Mutational analysis of a nanobody designed against a bacterial DUF4288 protein

The starting design is a nanobody (VHH) modelled against strands and adjoining loops of a bacterial DUF4288 domain-containing protein. All structures and outcomes described here come from computation, and none has been measured.

Target sequence: MKHDKNLSPVGWYVVSYLLRFVELNDERRDDEQDRFVSWENTVLVRASTLDEAYEKGLAFAGENAKPYKGGPDGVPVQWELLGITEVLPIYEELADGAEIMWTERAPRKLKNLRQLVKPKGAFQQ

Starting nanobody: QLQLVESGGGLVQAGGSMRLSCAASRNIDVAYNGWHRQAPGKQRELVAKIIEDLTRYADSVKGRFTISRDNTKNTVYLQMNSLKVEDTAVYYCAALDMETGQAYWGQGTQVTVSS

Modelled complex:
Amino acid sequence: MKHDKNLSPVGWYVVSYLLRFVELNDERRDDEQDRFVSWENTVLVRASTLDEAYEKGLAFAGENAKPYKGGPDGVPVQWELLGITEVLPIYEELADGAEIMWTERAPRKLKNLRQLVKPKGAFQQ
Amino acid sequence: QLQLVESGGGLVQAGGSMRLSCAASRNIDVAYNGWHRQAPGKQRELVAKIIEDLTRYADSVKGRFTISRDNTKNTVYLQMNSLKVEDTAVYYCAALDMETGQAYWGQGTQVTVSS
């Protein structure tokens, strides 16, 4: 029997999406050369297929992408949804030590791989 | 709650200079600060923004206005030089709190440029 690597045998997927912060009155908001603050969020999604997980991820992202005002003296702003950046099936039950996300990286020199590693204290906020 | 308070506005003659300040009530993880203005009868417009160390200005103020930030004082500044009568407006500062994703605005400070 063939294993379908796009299918989660446990019915869970990881979905990531990208938002950018924009003021709706910014006349250069669609300038491809301009820079914007961004957030990438990751959610767990219960789904039967990869495509279902993608669509549910879009729906969750849409809840976070609504325009709002920061008070009566503010202008309309938005965390605008740019799209989905990742969909990964989870292959094992969610538990302590379960693998939920993985990233294949291009081959690199050891010194450059070590630059990706952070000491324990670097994760405090 | 984050509060932003603008100060430094007032009356100035055309060709003059003025510096606005915007003080935040607490230290926040800030990737974005901005200045907006609203002239009588006009829509509010983005005048200047700073994202980390990168600045951008409206064309009408480029070369005359400078945005800067002092994170040790939780304060953002707008230095306004070569002021013109059309710069008359209420000026509002903005900040984006990256911890919550919430944008905040101050209540504004009046700048009046007389000819």
């Amino acid at each position: 029997m063939k294993h379908d690597k796009n299918l989660s045998p446990v019915g869970w997927y990881v979905v990531s999406y990208l938002l950018r912060f924009v003021e709706l009155n910014d006349e250069r908001r669609d300038d491809e050369q301009d820079r914007f603050v961004s957030w990438e969020n990751t959610v767990l999604v219960r789904a039967s297929t990869l495509d279902e997980a993608y669509e549910k991820g879009l729906a969750f992202a849409g809840e976070n992408a609504k325009p709002y005002k920061g008070g009566p003296d503010g202008v309309p702003v938005q965390w605008e949804l740019l799209g989905i950046t990742e969909v990964l099936p989870i292959y094992e039950e969610l538990a302590d030590g379960a693998e939920i996300m993985w990233t294949e990286r291009a081959p690199r020199k050891l010194k450059n791989l070590r630059q990706l590693v952070k000491p324990k204290g670097a994760f405090q906020q | 709650q984050l509060q932003l308070v603008e100060s430094g506005g007032g009356l100035v003659q055309a060709g003059g200079s003025m510096r606005l300040s915007c003080a935040a009530s607490r230290n926040i993880d800030v990737a974005y600060n901005g200045w907006h203005r609203q002239a009588p009868g006009k829509q509010r417009e983005l005048v200047a923004k700073i994202i980390e160390d990168l600045t951008r200005y409206a064309d009408s103020v480029k070369g005359r206005f400078t945005i800067s930030r002092d994170n040790t004082k939780n304060t953002v500044y707008l230095q306004m030089n070569s002021l013109k009568v059309e710069d008359t407006a209420v000026y509002y500062c903005a900040a984006l709190d990256m911890e919550t994703g919430q944008a905040y605005w101050g209540q504004g400070t009046q700048v009046t440029v007389s000819s």

Residues are numbered sequentially along each chain, without an antibody numbering scheme. In the starting model, CDR3 lies across target F21, V37, W39, Y68 and W79, while CDR1 meets target F21, E23 and V37. CDR2 faces the target loop containing D26, R28, D34 and R35. The framework also participates, with binder R44, Y92 and W105 set against the target loop from G70 to V75. Each design is compared with the current lead, initially the starting design, and all mutations are in the binder.

1. L96→T changes a CDR3 leucine that rests against target F21, V37 and W79. The mutation is predicted to be strongly deleterious, and no reliable binding pose emerges. Threonine is shorter and more polar, so it probably fills this hydrophobic patch poorly.

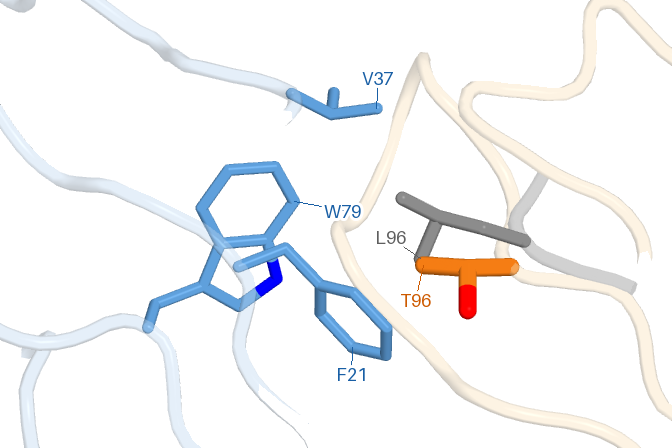
L96→T is overlaid on the earlier pose, with the old side chain in gray, the new one in orange and target F21, V37 and W79 in blue. Each close-up shows one of several predicted models, with close polar atoms joined by dashes; only those that persist from model to model count as bonds in the text.

2. L96→K puts lysine at the same contact with target F21, V37 and W79. Predicted binding is greatly reduced. The nanobody cannot be placed with confidence, plausibly because burying a charge among nonpolar side chains is costly.

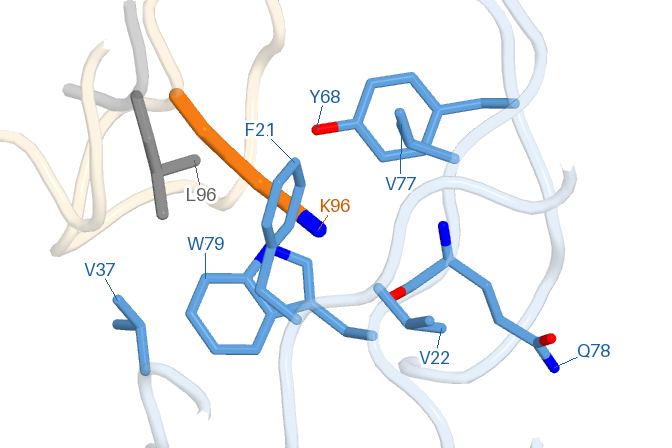
L96→K is superimposed on the earlier pose among target residues including F21, V37, Y68 and W79.

3. Y32→F and R56→A are made together. Y32 in CDR1 contacts target F21 and hydrogen-bonds to E23, while R56 in CDR2 forms salt bridges with target D26 and D34 and lies against R28. The calculation strongly disfavors the pair and yields no dependable pose. Removing either the tyrosine hydroxyl or the arginine charge could be responsible.

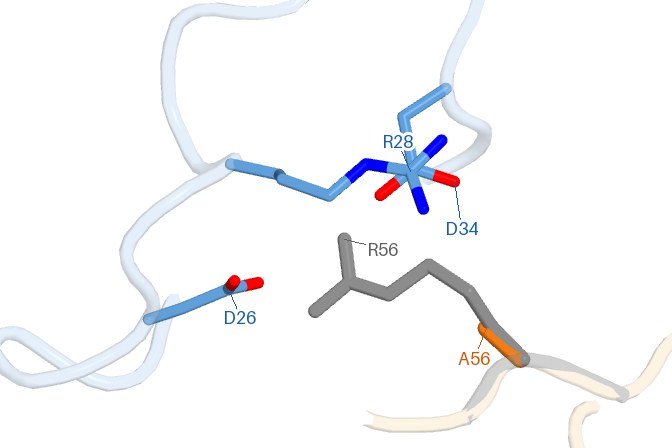
R56→A is drawn on the earlier pose beside target D26, R28 and D34.

4. M98→R and E99→W alter neighbors in CDR3. M98 lies against target V37, W39 and W79, whereas E99 only grazes W39. The combination is predicted to be beneficial and becomes the current lead. R98 makes a backbone hydrogen bond to target W39 in place of the methionine packing, and W99 remains at the fringe of the interface. The new bond may help, as may a more positive charge near a site with several acidic residues, but neither mutation can be credited separately.

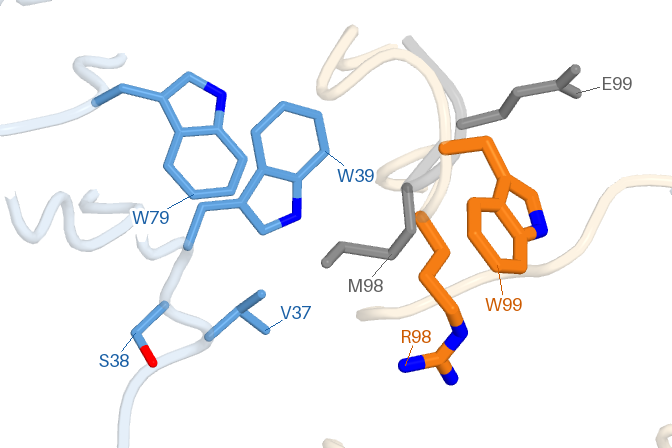
M98→R and E99→W are shown with target V37, S38, W39 and W79.

5. R56→D reverses the charge of the CDR2 residue that pairs with target D26 and D34. This is expected to reduce affinity, and the lead is retained. Both salt bridges disappear, and D56 sits close to target D34, where repulsion is likely. Binder Y57 gains a backbone hydrogen bond to target R28, but binder Y92 and W105 lose contact with target D73.

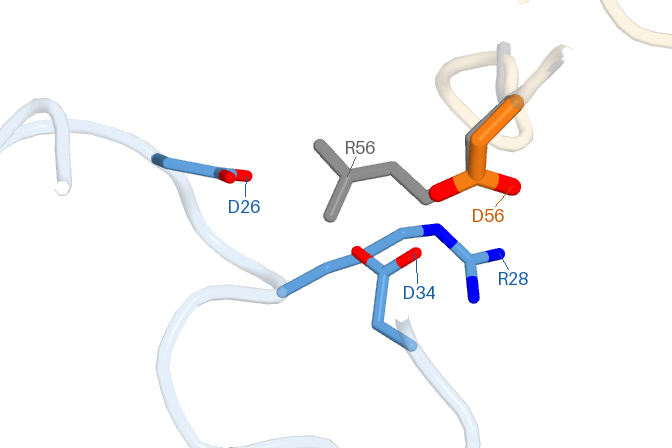
R56→D is shown with target D26, R28 and D34.

6. K49→G is combined with L96→V. In the current lead, K49 of CDR2 forms a salt bridge with target D34 and a hydrogen bond to the R35 backbone, while L96 covers target F21, V37 and W79. The design is predicted to weaken binding sharply and has no well-defined pose. Glycine removes the charged side chain and valine shortens the hydrophobic one, so either could account for the loss.

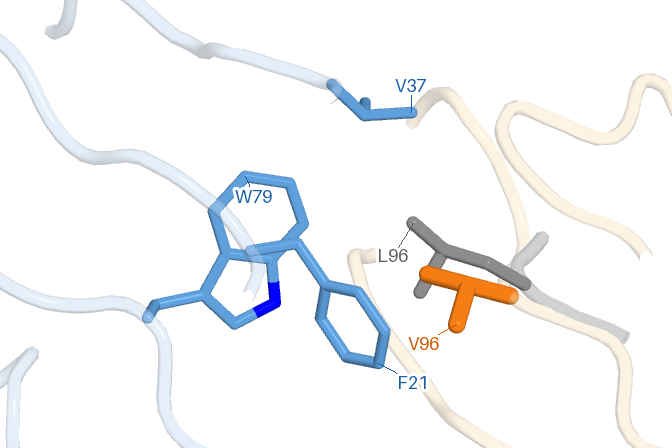
L96→V is overlaid on the earlier pose with target F21, V37 and W79.

7. G101→Y adds an aromatic side chain to a CDR3 position whose backbone hydrogen-bonds to target Y68 and W79. It is strongly disfavored by the calculation. With no trustworthy model of the complex, the cause is uncertain, but glycine may permit a close approach or backbone shape that tyrosine hinders.

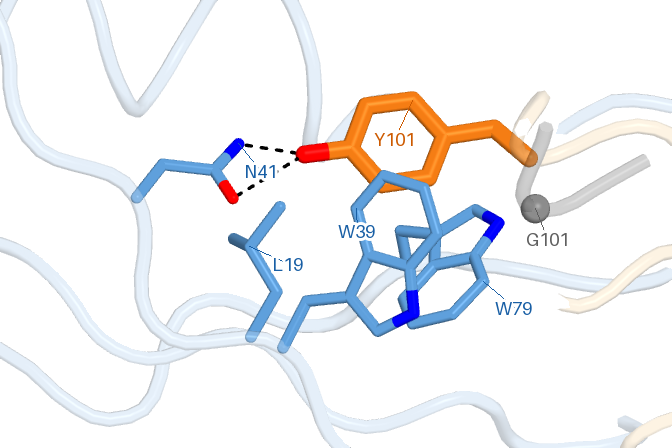
G101→Y is shown near target L19, W39, N41 and W79.

8. G101→F replaces the same glycine, bonded to target Y68 and W79, with a ring that has no hydroxyl. Predicted binding is again greatly reduced, and the pose is unresolved. The matching result suggests that the difficulty lies in added bulk or lost glycine flexibility, whether or not a hydroxyl is present.

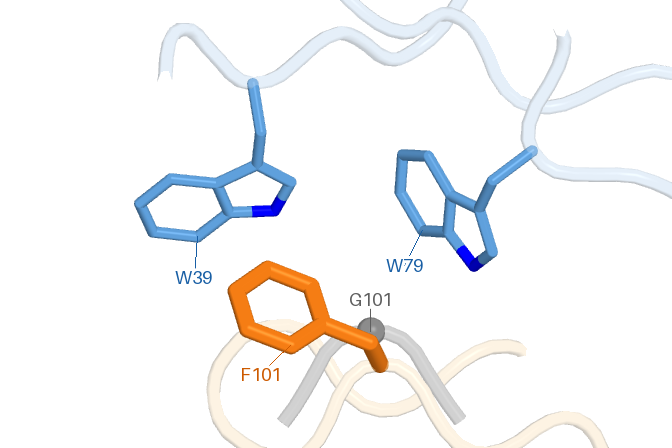
G101→F is shown beside target W39 and W79.

9. Y32→H and R98→D change the CDR1 contact with target F21 and E23 and the CDR3 residue whose backbone bonds to target W39. Together they are predicted to be strongly deleterious, leaving no credible pose. An added negative charge may suit this acidic site poorly, although the histidine could also contribute.

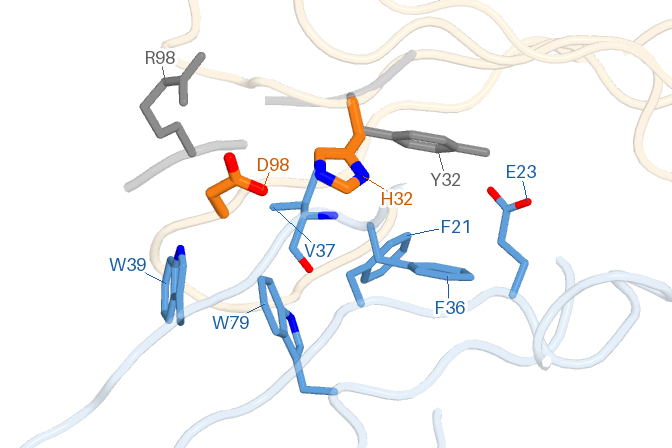
Y32→H and R98→D are placed on the earlier pose near target F21, E23, V37, W39 and W79.

10. G101→P constrains the CDR3 backbone where it hydrogen-bonds to target Y68 and W79. The mutation is expected to reduce affinity markedly. Proline touches W79 but makes neither bond, consistent with its missing amide hydrogen and restricted geometry. Elsewhere, binder A103 loses its backbone bond to target Y68, and binder H36 its hydrogen bond to target E23, suggesting that the disturbance spreads.

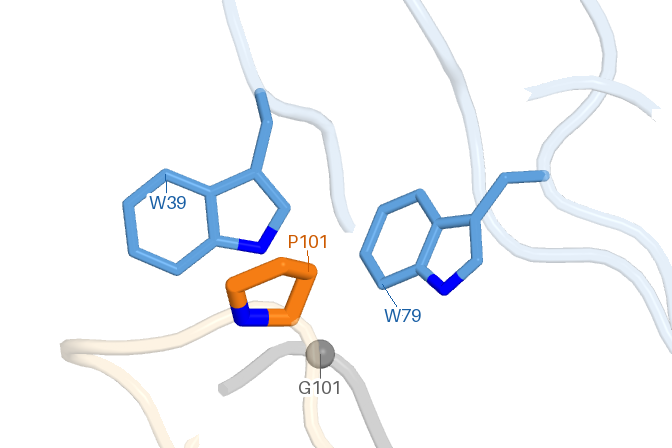
G101→P is shown with target W39 and W79.

11. Y32→Q substitutes a flexible amide for the CDR1 ring that lies against target F21 and hydrogen-bonds to E23. Predicted binding is improved, and the mutation joins R98 and W99 in the current lead. Q32 only brushes target F21, E23 and V37. Binder H36 also loses contact with target V75, and binder R44 its backbone bond to target N25, so the contacts do not explain the gain.

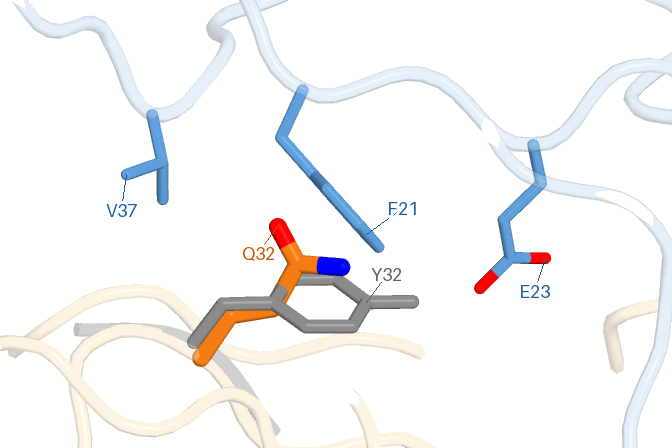
Y32→Q is shown with target F21, E23 and V37.

12. Q32→I places a branched hydrophobic residue where glutamine lightly touches target F21, E23 and V37. The calculation disfavors it, so Q32 stays. Isoleucine packs against F21 and V37, but binder K49 loses its bonds to target D34 and R35, and binder I51 separates from target F36. Closer packing at CDR1 may come at the expense of the CDR2 fit.

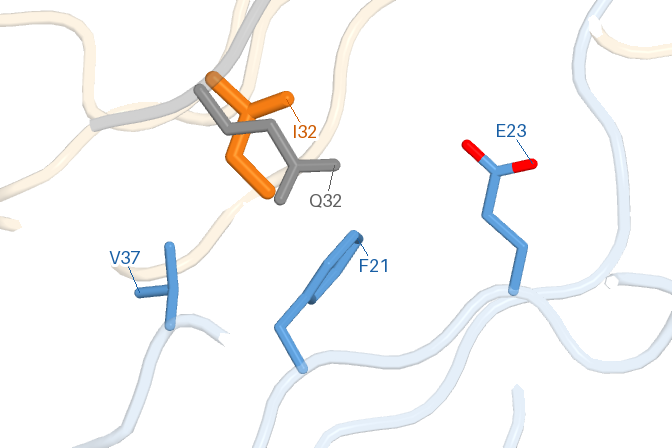
Q32→I is shown beside target F21, E23 and V37.

13. W99→L and G101→Q both fall in CDR3. In the current lead, W99 rests on target Q125, and the G101 backbone bonds to target Y68 and W79. The pair is predicted to weaken binding. L99 has no persistent contact, while Q101 lies against target W39 and W79 and keeps only the bond to W79. Binder R98 also loses its bond to target W39. The other results at position 101 make the glycine replacement a plausible cause, though it is not isolated here.

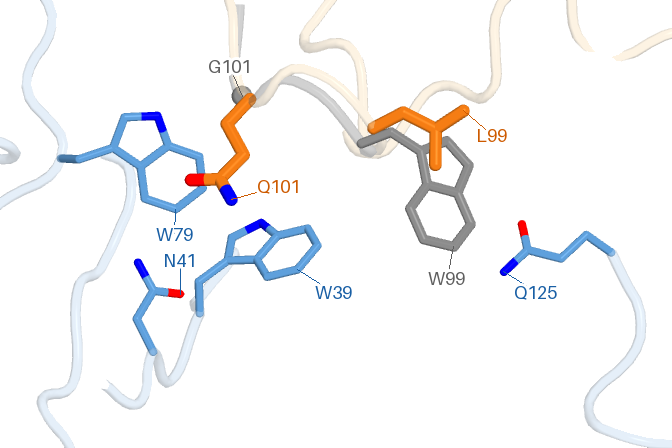
W99→L and G101→Q are shown with target W39, N41, W79 and Q125.

14. W99→R exchanges the tryptophan next to target Q125 for a charged residue. The mutation is predicted to be neutral, and the lead keeps W99. Arginine makes only glancing contact with target W39 and Q125, which suggests that tryptophan packing here contributes little.

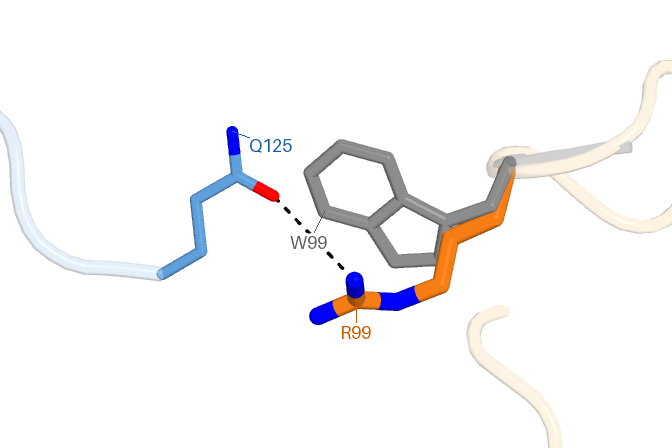
W99→R is shown near target Q125.

15. L54→Y changes a CDR2 leucine that sits against target R35. It is expected to enhance affinity and is carried forward in the current lead. Tyrosine packs against both D34 and R35, and it hydrogen-bonds to D34 and to the R35 backbone. A broad ring with a polar tip probably suits this charged loop better than a purely aliphatic side chain.

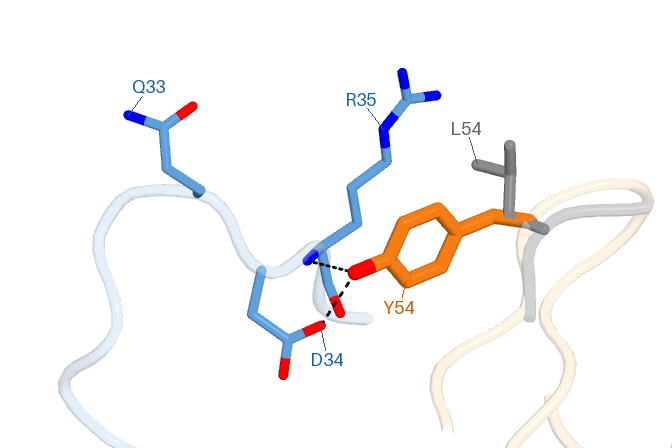
L54→Y is shown with target Q33, D34 and R35.

16. G101→P is now made in the lead carrying Q32 and Y54, where glycine still bonds to target Y68 and W79. Predicted binding is reduced, though less severely than in design 10. Proline contacts target W39 and W79 and retains a backbone bond to W79. The bond to Y68 is lost, as are the contacts of binder Y92 and W105 with target D73, and the added packing apparently does not compensate.

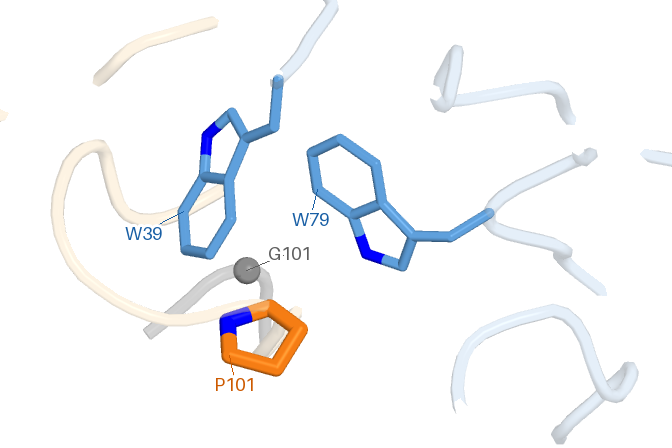
G101→P is shown beside target W39 and W79.

17. R56→K and L96→K put lysines at the salt bridges to target D26 and D34 and at the hydrophobic contact with target F21, V37 and W79, respectively. The design is strongly disfavored by the calculation and gives no reliable complex. L96→K alone has a similar effect in design 2, so little can be inferred about lysine at position 56.

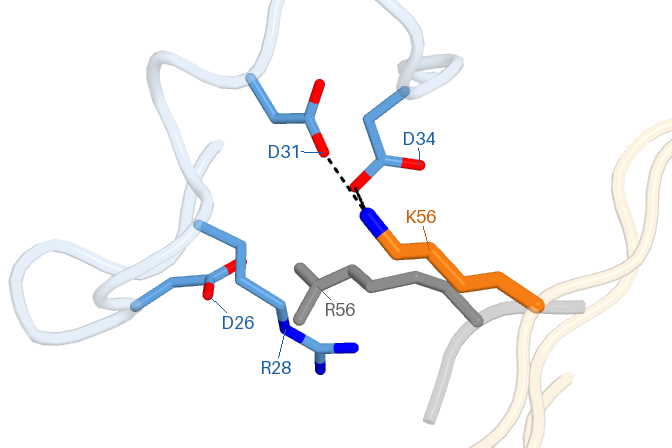
R56→K is shown with target D26, R28, D31 and D34.

18. Y54→F is paired with R98→F. Y54 hydrogen-bonds to target D34 and R35, and R98 bonds through its backbone to target W39. The combination is predicted to be deleterious. F54 preserves the packing but loses both hydrogen bonds, whereas F98 keeps the backbone bond. The missing hydroxyl is a likely contributor, but the lost charge at position 98 may matter too.

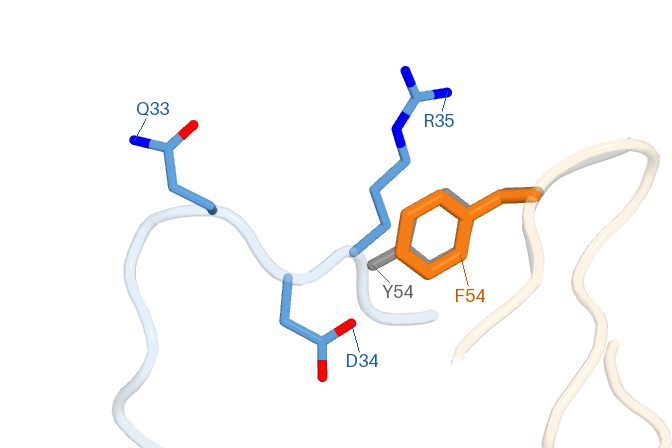
Y54→F is shown with target Q33, D34 and R35.

19. K49→H and Y54→S alter two CDR2 residues that each bond to target D34 and the R35 backbone. They are predicted to weaken binding, and the lead is unchanged. H49 makes no consistent contact, and S54 scarcely reaches R35. Both side chains are probably too short to engage the loop as before, although their separate effects are unknown.

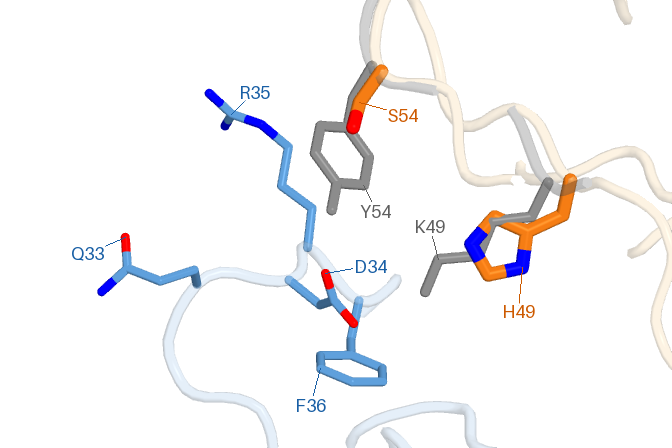
K49→H and Y54→S are shown with target Q33, D34, R35 and F36.

The best design overall is design 15, which carries Y32→Q, L54→Y, M98→R and E99→W. Its predicted binding is greatly improved over the start, and its interface is modelled with confidence.

Final nanobody: QLQLVESGGGLVQAGGSMRLSCAASRNIDVAQNGWHRQAPGKQRELVAKIIEDYTRYADSVKGRFTISRDNTKNTVYLQMNSLKVEDTAVYYCAALDRWTGQAYWGQGTQVTVSS

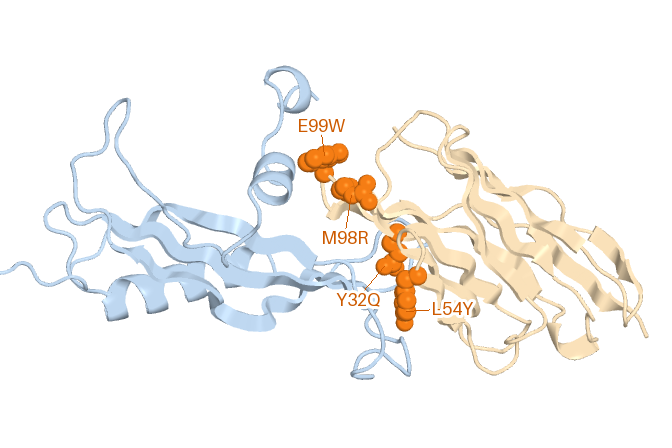
The final complex is shown with the target in pale blue, the binder in pale orange and the side chains that differ from the start as orange spheres.

The predictions favor a binder that covers the target's hydrophobic patch with CDR3 and engages its charged loop with CDR2. In CDR3, they favor leucine at position 96 against target F21, V37 and W79, and glycine at 101 for backbone bonds to target Y68 and W79. In CDR2, they favor long, positive side chains at 49 and 56, facing target D34 and, for 56, D26, although 49 is varied only alongside other mutations. Tyrosine at 54 adds both packing and hydrogen bonds to target D34 and R35. Binder framework residues R44, Y92 and W105 complete the interface around target D73 and V75, but their preferences are untested.

At binder position 32, glutamine is favored over tyrosine and isoleucine despite making less contact. R98 and W99 are favored as a pair, and 99 accepts arginine about equally well. The calculations argue against a polar or charged residue at 96, a bulkier residue or proline at 101, a negative charge at 56, and shortening 49 and 54 together.